The surface this binder covers on the DNA gyrase inhibitor from Roseovarius runs along a helix rich in small side chains, past a tryptophan and a short stretch of strand, to a loop bearing a glutamate.

The target sequence is: MSGEIKHVPHLRLAALDHQGPYPEIGRVFGELSTIFSARNQWPHASGLAAVYYDNPSQTPESELKSAAGIIVDATFDMPRDLREITLGGTRCAVWTLKGPYSGLPAAWNALYCDYLPSTGETPAELPPFEVYLNTPGEVPDEELITEICVPLG

The starting design, a minibinder of 90 residues, is: RLFKAKSPEDAREVARRLREILDEMDPDSLNARKLRGFISALENLDGKGIRRRVRLIFQGLRFFVEFLPEDERARFRDRILFILDDFASR

Co-folded model of the target and the binder:
């Protein structure tokens, strides 16, 4: 378990919105991946990220809003049917999870309930996000690395 | 389990194996068109940044198969995942 405060550089996402239970965001990543494959856009891609707009403890599960995104370079011409989201470019509290995605709820809880209070930092009015540093096709689940990020004020 | 993709030729071999599965699908179905897109993406790789690009395409394929309708998932999911895992283990 490790948290740190650092400047996260700007991340440019080509994204599609998801409404519903956060664990079901994989369907939207699949749809987005289908689009990138059909349009031969993978040369512009460097990673995957998710953006979460609602607190699950305060919003009915069917109304939760999030976005699935592919991180793209500056030369990517954003199509009209994808949403451009800019993340980072600011100080963030960053918690790194090494392990299966099933550990993400506990990691978010540790970040918000343990780490952030210990630092005295206040979350900004910007959405938190996840950045996936590797993928299940690359490594075993126990070696997955996910950064969870809360922008700070 | 470590990802080992090293060349466009390796990616094209995965594409070839996926085309065998594609040949079993209704060629006009939406999901056949989607799979064809993934296959084309692998075939068009040129070696620059190839490990990263194959990694992302494979992750996209993993999402794709998990959300196939039940009848297609029962027929194709495990076979597609085996191709990806077999490649990753080499």
């Amino acid at each position: 378990m490790s948290g740190e405060i650092k400047h996260v550089p700007h991340l440019r996402l080509a994204a599609l919105d998801h409404q519903g239970p956060y664990p079901e965001i994989g369907r939207v990543f699949g749809e987005l991946s289908t689009i990138f494959s059909a349009r031969n856009q993978w040369p512009h891609a460097s990673g995957l990220a998710a953006v979460y707009y609602d607190n699950p403890s305060q919003t009915p599960e069917s109304e939760l809003k999030s976005a699935a995104g592919i991180i793209v370079d500056a030369t990517f011409d954003m199509p009209r049917d994808l949403r451009e989201i800019t993340l980072g470019g600011t100080r963030c509290a960053v918690w790194t999870l090494k392990g299966p995605y099933s550990g993400l709820p506990a990691a978010w809880n540790a970040l918000y309930c343990d780490y952030l209070p210990s630092t005295g930092e206040t979350p900004a009015e910007l959405p938190p996000f996840e950045v996936y540093l590797n993928t299940p096709g690359e490594v075993p689940d126990e070696e997955l690395i996910t950064e969870i990020c809360v922008p700070l004020g | 389990r470590l990802f080992k993709a090293k060349s466009p030729e390796d990616a094209r071999e995965v594409a070839r194996r996926l085309r065998e599965i594609l040949d079993e699908m209704d060629p006009d179905s939406l999901n056949a068109r989607k799979l064809r897109g993934f296959i084309s993406a692998l075939e068009n790789l040129d070696g620059k940044g190839i490990r990263r690009r194959v990694r992302l395409i494979f992750q996209g394929l993993r999402f794709f198969v998990e959300f196939l309708p039940e009848d297609e998932r029962a027929r194709f999911r495990d076979r597609i995942l085996f191709i990806l895992d077999d490649f990753a283990s080499r």

Every structure here is computed, and every effect on binding comes from a calculation on the interface rather than from an experiment.

The binder's third helix makes most of the contacts, from Arg52 at the target's strand to Phe67 on the target's helix, with help from its second helix. Each step mutates the running best, which at first is the starting design.

How is binding affected by N44Q with L56E? Very negatively, the prediction says. On the binder's second helix, Asn44 only grazes target Asn40, whereas Leu56 on the third nestles against target Trp42, Ala45, Ser46, Gly47 and Leu48. The variant cannot be placed reliably on the target. Putting a charge into that largely nonpolar patch is the likely cost, though the two mutations are not separated.

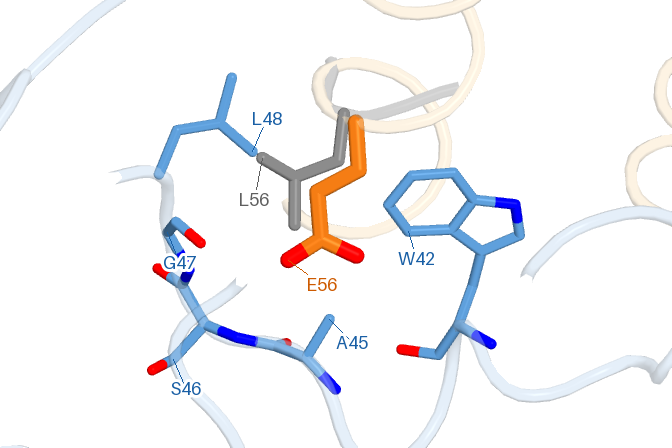
L56E laid onto the earlier pose, with the old side chain gray, the new one orange, and target Trp42 and Ala45 to Leu48 blue. Throughout, dashed lines are the polar contacts of just the one model drawn; the description keeps to bonds found in a majority of the models.

How should a variant with F3L and L56I rank against the running best? Far below it in predicted binding. Binder Phe3, in a loop near the chain's start, rests on target Glu138, and with both mutations no dependable pose emerges. Isoleucine keeps position 56 nonpolar but branches closer to the backbone, so shape may matter there, although losing the Phe3 ring could also contribute.

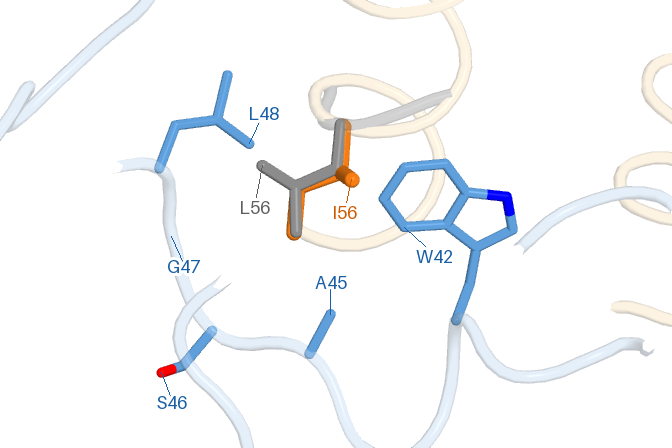
L56I laid onto the earlier pose, beside target Trp42 and Ala45 to Leu48.

How would you characterise the impact of F67H on the bound state? The modelled complex is greatly destabilised. Histidine lies against target Gly26 and Arg27 just as phenylalanine does, while elsewhere binder Arg55 loses touch with target Thr135. A smaller, more polar ring may be a poorer cover for the backbone that a glycine leaves exposed.

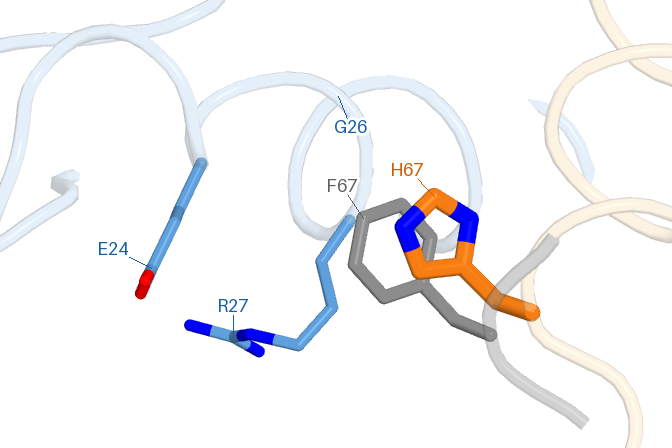
F67H beside target Glu24, Gly26 and Arg27.

Say we put R1A and K34R into the binder: gain, loss, or no real change? A large predicted loss. Binder Arg1 brushes target Glu138, Val139 and Pro140, and alanine keeps no lasting contact. On the binder's second helix, Arg34 meets target Thr34 as the lysine does. Removing a positive charge near Glu138 might matter, but these contacts hardly explain so large a drop.

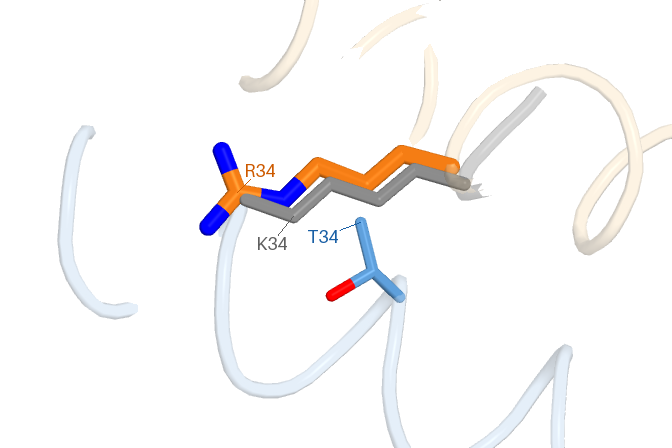
K34R beside target Thr34.

How does the F67S variant compare with the running best in affinity? It is predicted to fall short. Serine gives up the ring's contacts with target Gly26 and Arg27, presumably because it is too short to reach them.

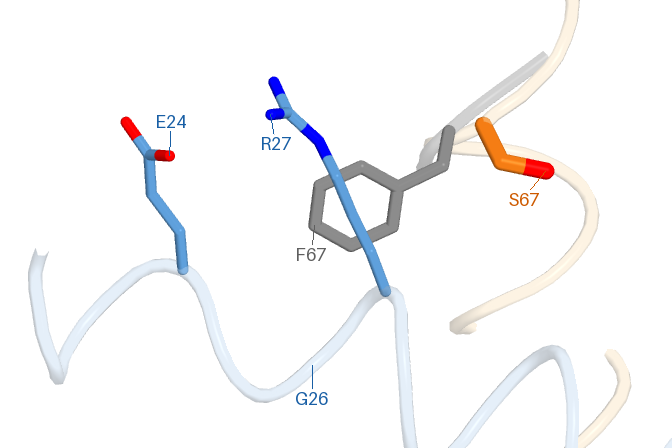
F67S beside target Glu24, Gly26 and Arg27.

True or false: Q59W makes the binder weaker? True, and by a wide computed margin. Gln59, on the binder's third helix, fits against Thr135 and Pro136 in the target's loop. With tryptophan there is no trustworthy placement, which suggests that the site cannot accommodate a rigid double ring.

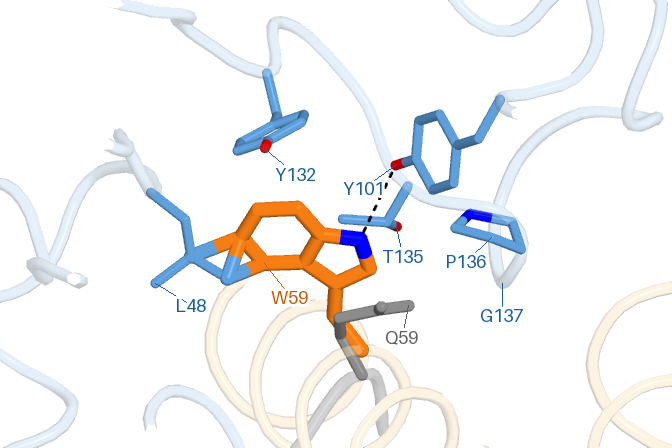
Q59W among target Leu48, Tyr101, Tyr132, Thr135, Pro136 and Gly137.

How is binding affected by L2R with F67Y? Positively, in the prediction, and both mutations pass into the running best. Binder position 2, in the opening loop, only skims target Glu138 with either side chain. Tyr67 keeps the packing on target Gly26 and Arg27, preserving the six-membered ring and adding a hydroxyl. Either that polar tip or the new charge near Glu138 could help, and this step cannot tell them apart.

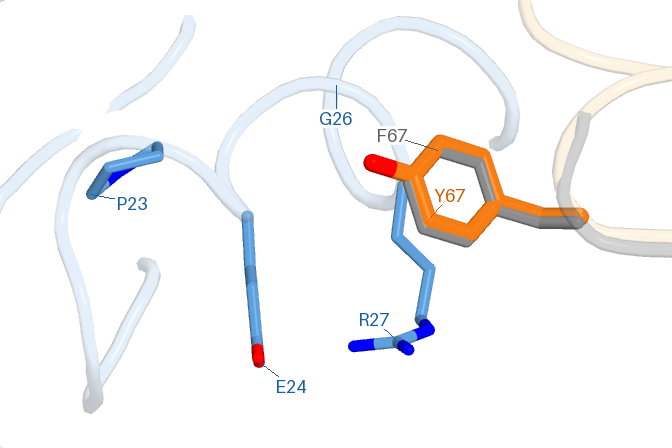
F67Y beside target Pro23, Glu24, Gly26 and Arg27.

Where should L45A rank against the running best? Above it in computed binding, so it is carried forward. Neither leucine nor alanine at this binder loop position holds a contact with the target, and binder Arg53 even loses a hydrogen bond to the backbone of target Pro43. The contacts leave the gain unexplained.

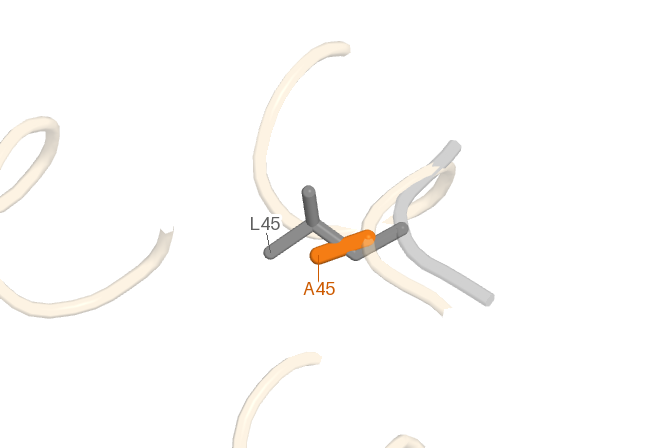
L45A, with no target residue near enough to be drawn.

What does Y67L do to the bound state? It is predicted to destabilise it. Leucine retains target Arg27 but trades Gly26 for Gly30. Elsewhere, binder Phe3 gains packing and a backbone hydrogen bond with target Glu138, and binder Leu56 gains contact with target Leu48, yet these do not compensate. Taken with histidine and serine, leucine suggests that position 67 prefers a flat, six-membered aromatic ring over target Gly26.

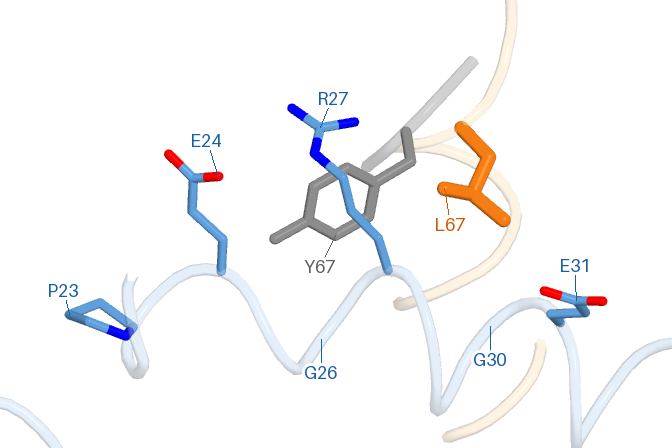
Y67L with nearby target residues, including Gly26, Arg27 and Gly30.

Suppose we introduce L56V: does binding gain, lose, or stay put? It is expected to lose heavily. In the running best, Leu56 sits against target Trp42, Ala45 and Ser46, and the valine variant finds no convincing pose. This mutation comes alone, so it shows that position 56 itself is sensitive. Valine probably lacks the reach and shape to fill the patch, and it also favors a helix less than leucine does.

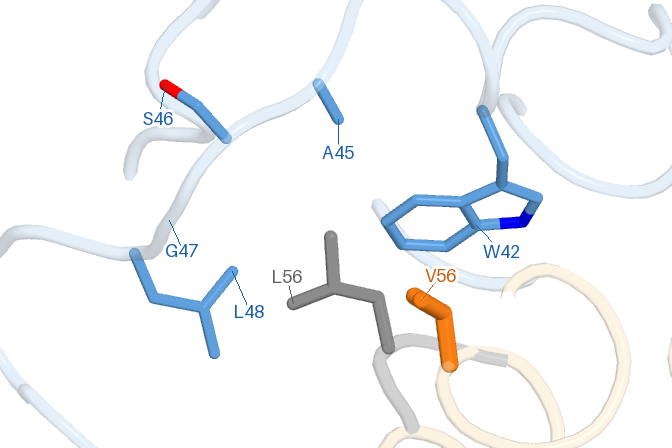
L56V beside target Trp42 and Ala45 to Leu48.

Can you say how R53Q compares with the running best in affinity? It comes out ahead in the calculation and is kept. On the binder's third helix, glutamine lies against target Trp42 and Pro43, the same partners that arginine has. A shorter, neutral side chain may sit more comfortably beside those rings, though the unchanged contacts do not establish why.

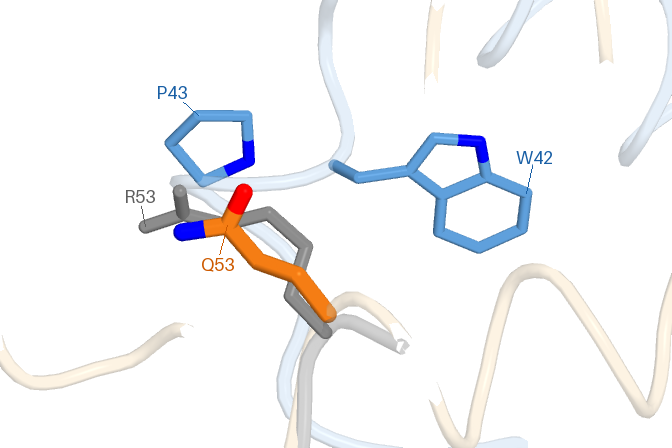
R53Q beside target Trp42 and Pro43.

True or false: F64G weakens binding? True, as modelled. Binder Phe64 makes only glancing contact with target Gly30 and Thr34, and glycine keeps just the touch on Gly30. With so little interface lost, the cost may lie within the binder, where glycine could loosen the third helix.

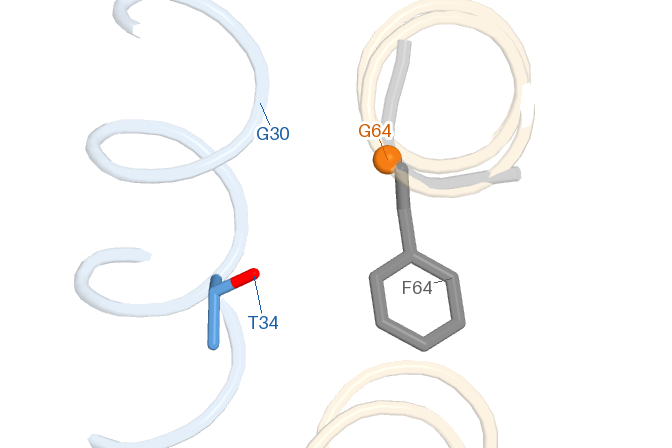
F64G beside target Gly30 and Thr34.

How does binding respond to R2L? Hardly at all, by prediction, and the running best keeps Arg2. Either residue merely brushes target Glu138. Because this mutation restores the original leucine at no clear cost, it points to Tyr67 as the likely source of the earlier paired gain.

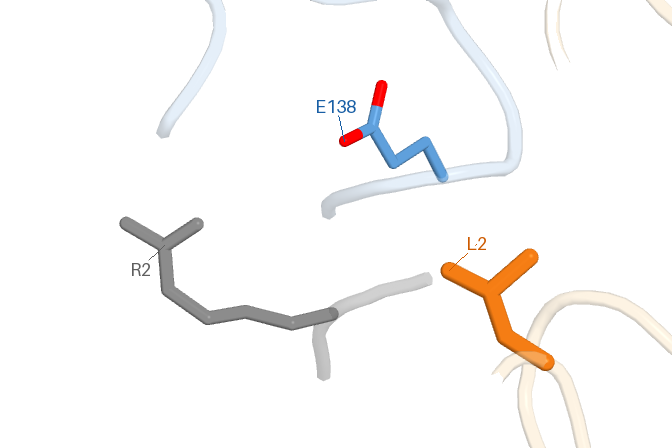
R2L beside target Glu138, with the old binder laid onto the new pose.

How would you rank Q53G with F63S against the running best? Far lower in expected binding. Binder Gln53 leans on target Trp42 and Pro43, while binder Phe63 spans target Gly26, Phe29, Gly30 and Leu48. The variant has no reliable bound arrangement. Losing that broad aromatic contact and placing glycine in a helix could each be costly, and the blame cannot be divided.

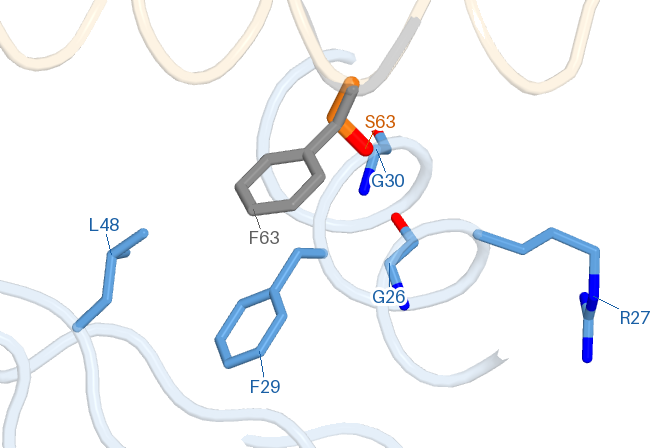
F63S laid onto the earlier pose, beside target Gly26, Arg27, Phe29, Gly30 and Leu48.

How would you describe the effect of L56I with Q59H on the bound state? It is strongly destabilised in the model. Binder Ile56 still meets target Trp42, Ala45 and Ser46, and His59 keeps glutamine's contacts with target Leu48 and Thr135 while adding Pro136. The contacts therefore do not account for the loss. It agrees with a need for leucine's particular shape at position 56, but histidine may share the responsibility.

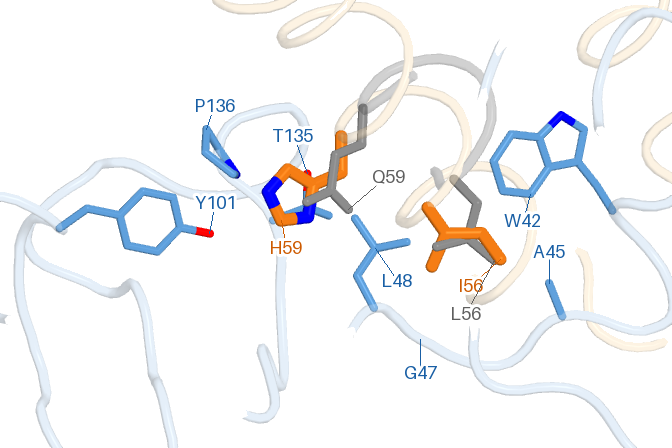
L56I and Q59H among target residues including Trp42, Ala45, Leu48, Thr135 and Pro136.

Say we build in F38W: gain, loss, or no real change? A large loss is predicted. Phe38, on the binder's second helix, lies across target Ser33, Thr34 and Ser37, and the tryptophan variant cannot be positioned with confidence. The bigger ring is plausibly too bulky for the space between the two helices.

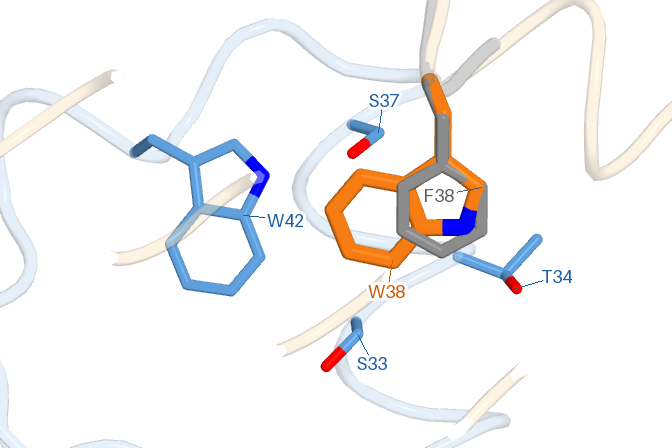
F38W beside target Ser33, Thr34, Ser37 and Trp42.

The best design overall carries L2R, L45A, R53Q and F67Y, and is predicted to bind far better than the start, with a confidently modelled interface.

Its sequence is: RRFKAKSPEDAREVARRLREILDEMDPDSLNARKLRGFISALENADGKGIRRQVRLIFQGLRFFVEYLPEDERARFRDRILFILDDFASR

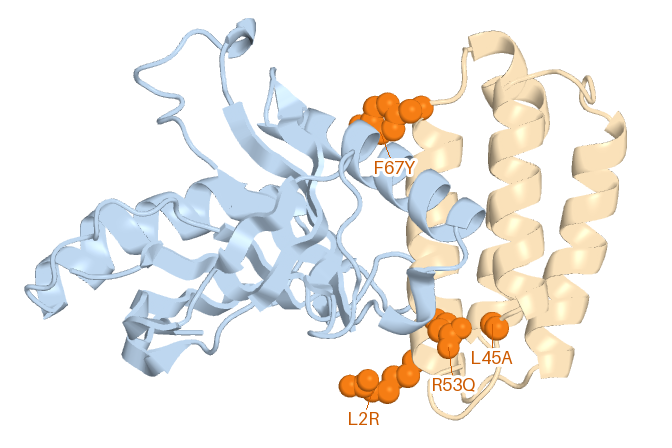
The whole final complex, with the target pale blue, the binder pale orange, and side chains that differ from the start as orange spheres.

What, then, does this target want from a binder? The predictions favor a helix presenting leucine at position 56 to target Trp42 and the adjoining strand, and a six-membered aromatic ring at 67, probably best as tyrosine, to target Gly26 and Arg27. They favor glutamine over arginine at binder position 53, alanine over leucine at 45, and keeping binder Phe38, Gln59 and Phe64. Binder Phe63 also looks worth keeping, though it is changed only in a pair. Binder Arg52 hydrogen-bonds to the backbone of target Ala45, and binder Arg55 forms a salt bridge with target Glu138, but neither is tested by mutation.

The predictions disfavor tryptophan at binder positions 38 and 59, glycine at 64, and histidine, serine or leucine at 67. Every variant that replaces Leu56 is computed to bind far worse, even when the substitute is as similar as valine or isoleucine.